# Designing an antibody Fv against Spt5

The target was transcription elongation factor Spt5, or a portion of it: MIVPIRVIIDREKIAMEYIEKEIKLRKLDISALLFLEDLKGYIFLEGEQEDINRAIYGAPHVRGIIKKPVDIKEIKRYLVKEKPSVELNIGDIIEILSGPFKGEKGRITRINEAKKELTIELLEAVVPIPLTISANIVRIVEKKKE

The starting Fv, numbered sequentially along each chain, was: VH: QVQLQQSDAELVKPGASVKISCKASGYPFSWYDEHWVKQKPEQGLEWIGYILPLDDDIKYNEKFKGKATLTADKSSSTAYMQLNSLTSEDSAVYFCKMRSYGYWGQGTTLTVSS VL: DIVMTQSQKFMSTSLGNRVSVTCKASQNIEKVLAWFQQKPGQSPKTLIYSASKRFSGVPDRFTGSGSGTDFTLTINNVQSEDLAEYFCQQNLDPPYTFGGGTKLEIK

Backbone model:
């Protein structure tokens, strides 16, 4: 079963480190420990309910447990690759955070590091339309494979 | 983008009930608590409660137990607050808010007059 | 209930100055605190969460600091549009209480 755990925003990884240590130390039957970037304030454990309860006991920043387990289908659309801490690269998928194209996603086709500008192609455009925007108004949604 | 659109201002009689809506878009509505906040002129902000649509977990400020009833409709991404047995003390602007720190609705002014 | 205190109800400053708005919690709330701005006739807007993290679209001149019981919102290079009331709120334990607010006037 998959159980959502409520965690203080931006403390998810700290909580996960503690829980991972407890799983290993106590040899708990937990098959997955997951953070989803699109569902901030949650971590997910897959395993036996009693073992999940033990894993989170005393964990820092845990605010509660969602008693009703969730099906994988309820979280599947939020599954994205963890955003890398590395710089922007050609082929990366980004989301525009401000301006007239706010909320649109595009693939980086060119990077001008001197001007801090990106050339992108919008993913949902019928015809490839190059757009040049500031690198400061984007966030990575998906890194290029490799 | 995240948006919380609240229902229009209400003018109601004492003793009546009112149901204020808060329609959410641009984020996973079911997964995040919707908070309700009261603001009277000169009195600042009071937290009323929250509802988590995912499992209908509801918390109330003790001051508002029996006054406010929180519900949510996941299919329409809309949270509701019903205020019962209205008096002039309930005249205020009411806000919905995504989580404890997220985006705010535009507010709904409630006027209770005889 | 955790009481949030903003000891200064009113502050006055000039354009370009630096101002600090303080907020005290009656008990340790770690860094689980948010700051909000409310301009006259408008709904509040989130400025800072987790004591020091800027919310989306908030200018760099707004910074938050503090931990435990003592928290500060600092506004650098004050602009005319910063005319507003500023509230803190603790988000650790319900009821999630607000500070009484600090009204910033700009001369």
């Amino acid at each position: 079963m998959i159980v959502p755990i409520r965690v203080i925003i931006d403390r998810e990884k700290i909580a996960m480190e503690y829980i991972e240590k407890e799983i290993k130390l106590r040899k708990l039957d937990i098959s997955a420990l997951l953070f989803l970037e699109d569902l901030k304030g949650y971590i997910f454990l897959e395993g036996e309910q009693e073992d999940i309860n033990r894993a989170i006991y005393g964990a820092p920043h845990v605010r509660g447990i969602i008693k009703k387990p969730v099906d994988i289908k309820e979280i599947k659309r939020y599954l994205v690759k963890e955003k890398p801490s590395v710089e922007l690269n050609i082929g990366d998928i980004i989301e525009i955070l401000s301006g007239p194209f706010k909320g649109e996603k595009g693939r980086i086709t060119r990077i001008n590091e001197a001007k801090k500008e990106l050339t992108i192609e919008l993913l949902e455009a019928v015809v490839p339309i190059p757009l040049t925007i500031s690198a400061n108004i984007v966030r990575i949604v998906e890194k290029k494979k490799e | 983008q995240v948006q919380l659109q609240q229902s229009d201002a209400e003018l109601v009689k004492p003793g009546a009930s009112v149901k204020i809506s808060c329609k959410a878009s641009g984020y996973p509505f079911s997964w995040y608590d919707e908070h309700w906040v009261k603001q009277k002129p000169e009195q600042g902000l009071e937290w009323i409660g929250y509802i988590l649509p995912l499992d209908d977990d509801i918390k109330y400020n003790e001051k508002f137990k029996g006054k406010a009833t929180l519900t949510a409709d996941k299919s329409s991404s809309t949270a509701y607050m019903q205020l019962n047995s209205l008096t002039s003390e309930d005249s205020a602007v009411y806000f919905c808010k995504m989580r404890s720190y997220g985006y705010w609705g535009q507010g709904t002014t409630l006027t209770v007059s005889s | 209930d955790i009481v949030m205190t903003q000891s200064q109800k009113f502050m006055s400053t000039s354009l370009g100055n630096r101002v600090s708005v303080t907020c005290k919690a009656s008990q340790n709330i770690e860094k689980v605190l948010a700051w909000f701005q409310q301009k006259p006739g408008q709904s509040p807007k989130t400025l800072i969460y987790s004591a020091s993290k800027r919310f989306s679209g908030v200018p760099d001149r707004f910074t938050g600091s503090g931990s435990g019981t003592d928290f500060t919102l600092t506004i650098n290079n004050v602009q005319s549009e910063d005319l507003a009331e500023y509230f803190c709120q603790q988000n650790l334990d319900p009821p999630y209480t607000f500070g009484g607010g600090t009204k910033l006037e700009i001369k």

All structures and all shifts in binding described here came from computation, not experiment.

## CDR-L2, CDR-H2 and CDR-L3

The first mutant was L:S50→T (L: marks the binder's light chain, H: its heavy chain, and target residues have no prefix). The serine, in CDR-L2, only grazed I9. The score was essentially unchanged. Threonine brushed I9 and R11, and a close approach between the positive charges of L:K53 and R11 disappeared, evidently to little effect.

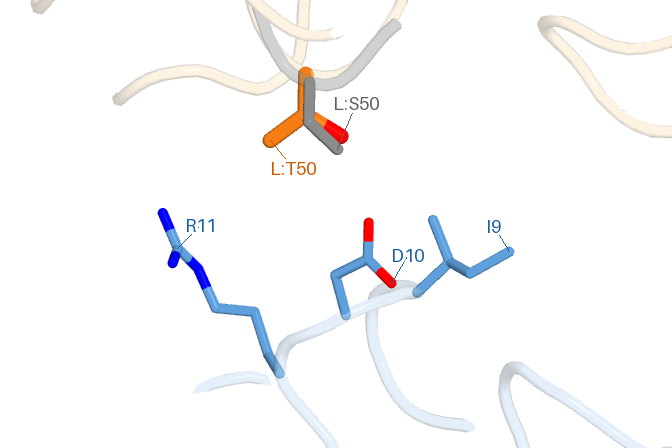
L:S50→T beside I9, D10 and R11, with the old side chain gray, the new one orange and target residues blue. Here and below, any dashes link polar atoms that lie close in one sampled model; the description keeps to bonds found in a majority of the models.

H:L54→H replaced a CDR-H2 leucine that rested against I66. This mutant was predicted to bind more weakly. It could not be placed reliably, so its contacts are unknown, though a polar ring may be a poor partner for isoleucine.

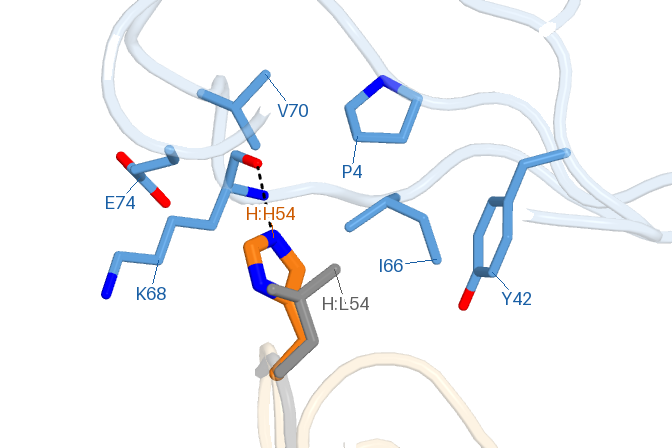
H:L54→H with Y42, I66, K68 and V70.

In the same loop, H:Y50→L removed a tyrosine that lightly touched R6. Predicted binding stayed about level. Leucine made no lasting contact with the target, suggesting that the tyrosine contributed little in this setting.

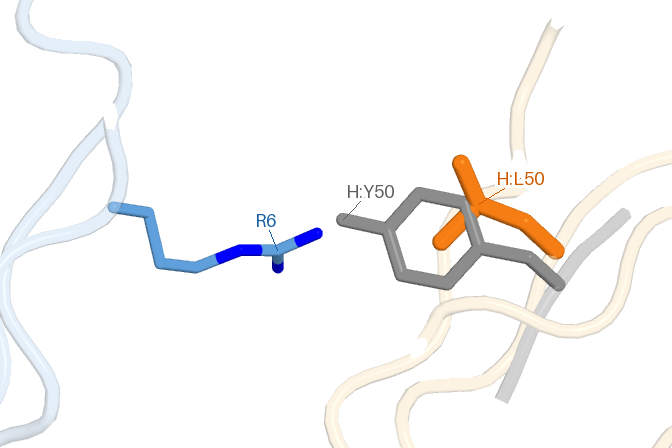
H:Y50→L near R6.

L:L92→V/L:D93→G altered CDR-L3, where the leucine skimmed R63 and the aspartate had no stable partner on the target. The score could hardly separate mutant from parent. Valine still skimmed R63 and glycine stayed uninvolved, so both positions seemed peripheral.

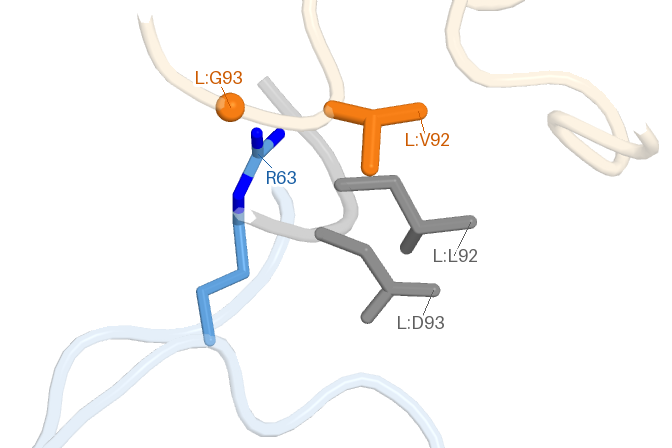
L:L92→V/L:D93→G near R63.

H:L52→E put an acid where a CDR-H2 leucine had lain against R6. The mutant was inferior by the score, and no trustworthy pose emerged. Glutamate might seem a natural partner for arginine, but H:D33 and H:D57 already formed salt bridges with R6. Another acid may have crowded them while sacrificing nonpolar packing.

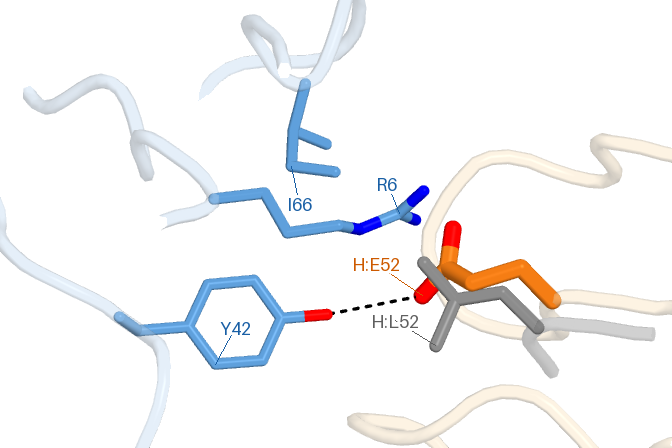
H:L52→E with R6, Y42 and I66.

H:Y50→F/H:L52→N changed two neighbors of R6 together, the tyrosine that grazed it and the leucine packed against it. Weaker binding was predicted, again with an uncertain pose. Losing the leucine would fit the glutamate result, but the two changes could not be separated.

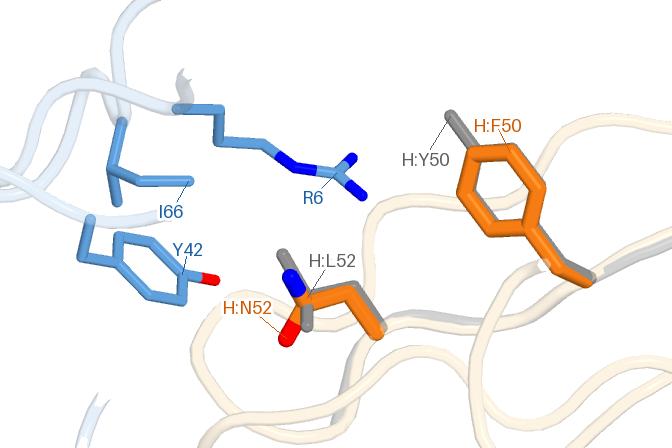
H:Y50→F/H:L52→N laid onto the earlier design's pose, with R6, Y42 and I66.

H:L54→I exchanged the leucine on I66 for its isomer. It scored on a par with the parent sequence. Isoleucine made only glancing contacts with Y42, I66, K68 and E74, so the site apparently tolerated another aliphatic shape.

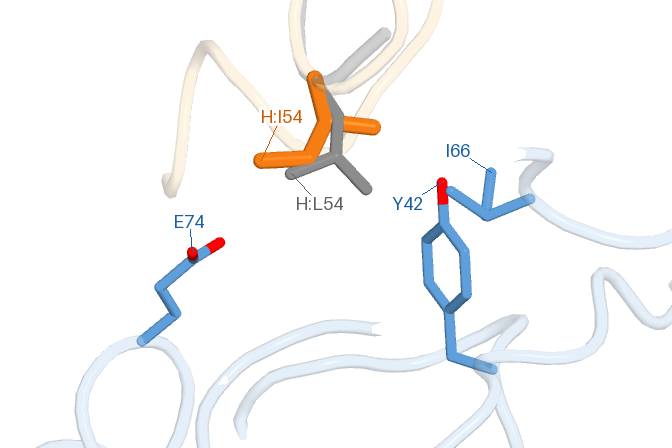
H:L54→I with Y42, I66 and E74.

L:Y96→F removed the hydroxyl from a CDR-L3 tyrosine that hydrogen-bonded to R63. The predicted effect was negligible. Phenylalanine scarcely reached R63, which suggested that the bond had been dispensable. None of the changes so far was carried forward.

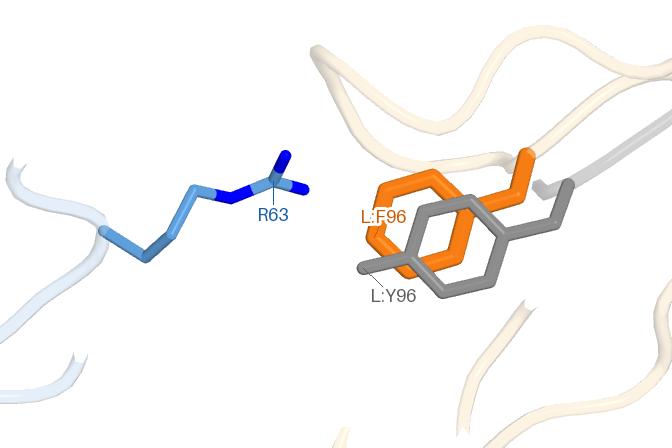
L:Y96→F beside R63.

## The CDR1 loops and the patch around I66

H:Y32→V/L:E30→D changed the first CDR of each chain. The tyrosine had leaned on L39 and hydrogen-bonded to the backbone of K40, while the glutamate had only brushed I8. This mutant was predicted to bind much more tightly, and it became the parent sequence.

Valine kept no stable target contact, but the aspartate formed a salt bridge with R11. Elsewhere, L:V32 settled against I8, L:K53 no longer sat close to the like charge of R11, and L:Y49 lost its hydrogen bond to D10. The shorter acid may have been better placed for R11, or the smaller heavy-chain residue may have let the Fv seat differently. Neither change was tested alone.

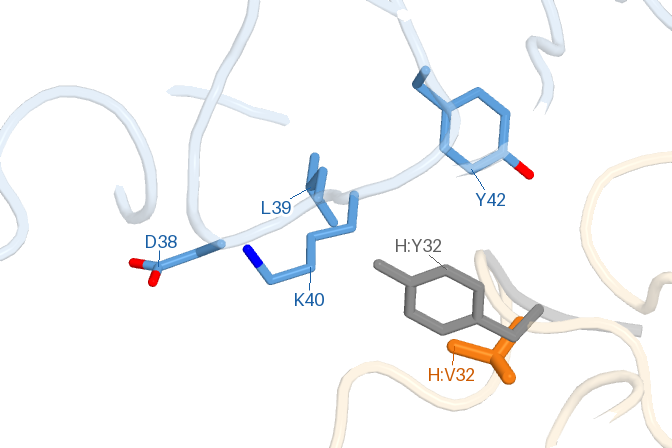
H:Y32→V with D38, L39, K40 and Y42.

H:L54→Y offered a large aromatic in place of the leucine, which still lay against I66. By the score, it was inferior to the new parent. Yet tyrosine packed against I66, K68 and V70, bonded to K68 through its own backbone, and hydrogen-bonded to the backbones of K68 and P69. Those contacts did not explain the loss. Together with histidine and isoleucine, the result suggested that this position preferred an aliphatic side chain to a ring.

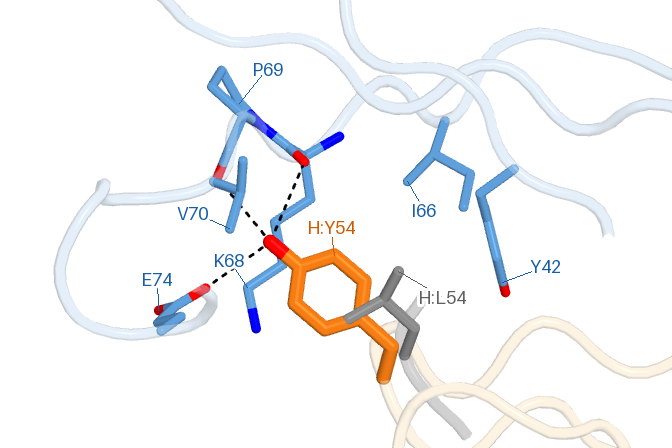
H:L54→Y with I66, K68, P69 and V70.

## The light chain at D10 and R63

L:Y49→Q changed a framework tyrosine that by now made only faint contact with D10. The mutant proved superior by the score and took over as the parent sequence. Glutamine hydrogen-bonded to D10, although L:K53 stopped packing against that residue. A flexible amide could probably reach the carboxylate more easily than a rigid ring could.

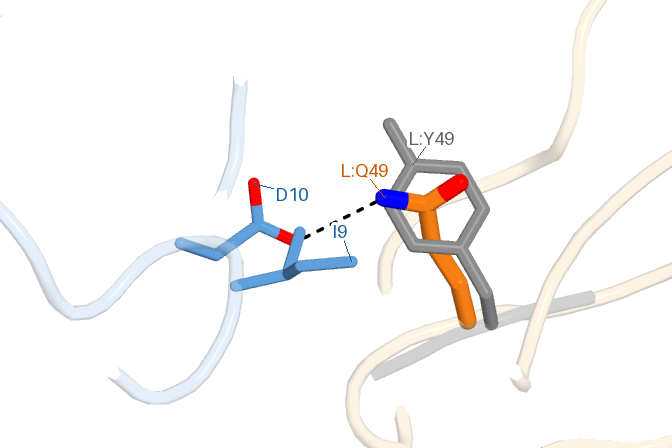
L:Y49→Q with I9 and D10.

L:N91→Y enlarged a CDR-L3 residue whose backbone hydrogen-bonded to R63. The prediction was for weaker binding, and asparagine stayed. The backbone bond survived, but L:S50 lost its packing against D10. The added bulk may have displaced the light chain from that part of the target.

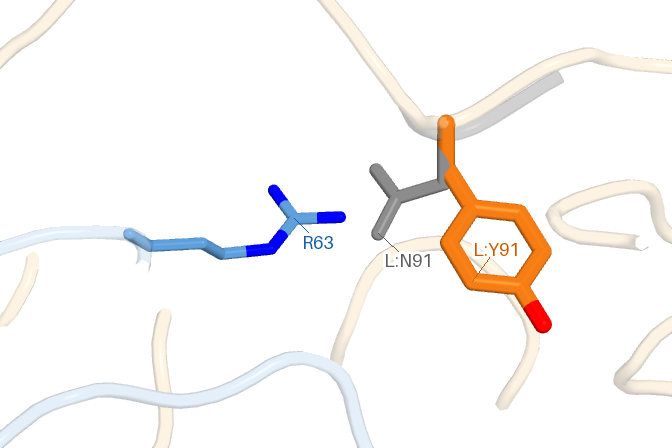
L:N91→Y beside R63.

## Around R6, R11 and I9

H:L52→I/L:D30→N altered both the leucine against R6 and the aspartate paired with R11. This mutant was far inferior by the score and was dropped. Isoleucine still packed against R6, but asparagine had no persistent contact, and H:L54 lost its hold on I66. Breaking the salt bridge was a plausible cause, though the branched isoleucine may also have disturbed CDR-H2, and the blame could not be divided.

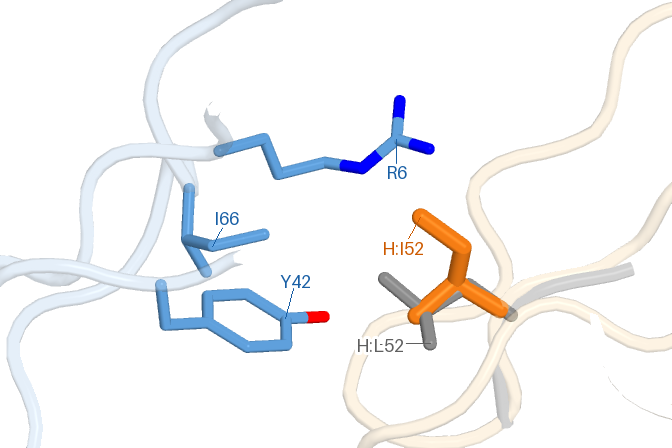
H:L52→I with R6, Y42 and I66.

H:R99→D reversed the charge of a CDR-H3 residue that lay against I9. Tighter binding was predicted, and the change was kept. Aspartate still packed against I9, and the differences appeared around R63, which gained a salt bridge from H:D33 and a hydrogen bond from H:Y50 while losing its bond to the L:N91 backbone. Replacing a positive charge with a negative one probably made the heavy chain more hospitable to this arginine.

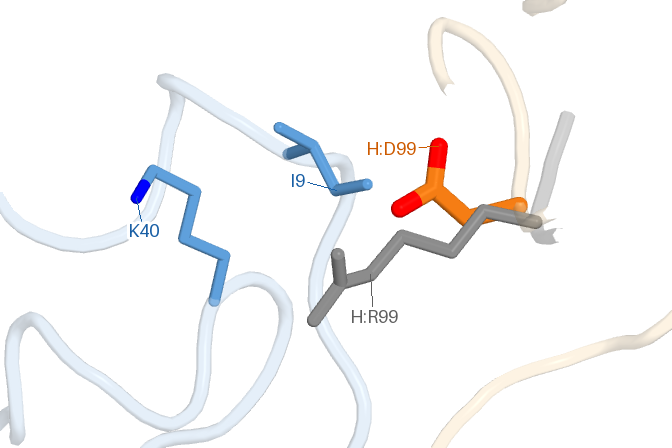
H:R99→D with I9 and K40.

## The interface as a whole

The best design carried H:Y32→V/H:R99→D/L:E30→D/L:Y49→Q. It was predicted to bind far more tightly than the starting Fv, and its interface was modelled with confidence.

Its sequence was: VH: QVQLQQSDAELVKPGASVKISCKASGYPFSWVDEHWVKQKPEQGLEWIGYILPLDDDIKYNEKFKGKATLTADKSSSTAYMQLNSLTSEDSAVYFCKMDSYGYWGQGTTLTVSS VL: DIVMTQSQKFMSTSLGNRVSVTCKASQNIDKVLAWFQQKPGQSPKTLIQSASKRFSGVPDRFTGSGSGTDFTLTINNVQSEDLAEYFCQQNLDPPYTFGGGTKLEIK

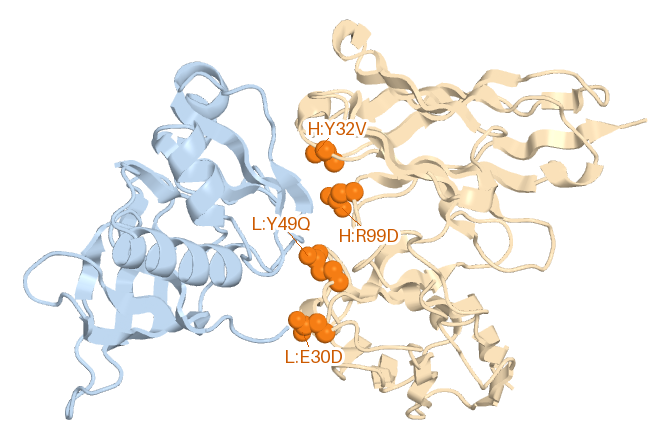
The final complex, with the target pale blue, the binder pale orange and the side chains that differ from the start as orange spheres.

The predictions favored a binder that met the target's arginines with acids: H:D33 and H:D57 at R6, H:D33 again at R63, and L:D30 at R11. They also preferred aspartate to arginine at H:99. The target's own acid, D10, was served by hydrogen bonds from L:Q49 and L:S50 and a salt bridge from L:K53. H:Y50, replaceable early on, ended up bonded to R63, so tolerance in one parent need not carry over to another.

Nonpolar contacts carried the rest. H:W31 sat among P4, L39, Y42, F44, V70 and I75, with H:P28 also on L39, though neither binder residue was varied. H:D99 and H:Y101 packed against I9, and L:V32 against I8. The predictions supported leucine at H:52 against R6, and leucine or isoleucine at H:54 by I66.

They argued against rings at H:54, tyrosine at L:91 and glutamate at H:52. Less certainly, because these came in paired changes, they disfavored other replacements of H:L52 and loss of the charge at L:30. Extra contacts alone did not earn a better prediction, and the favored design combined well-placed charges with aliphatic packing in CDR-H2.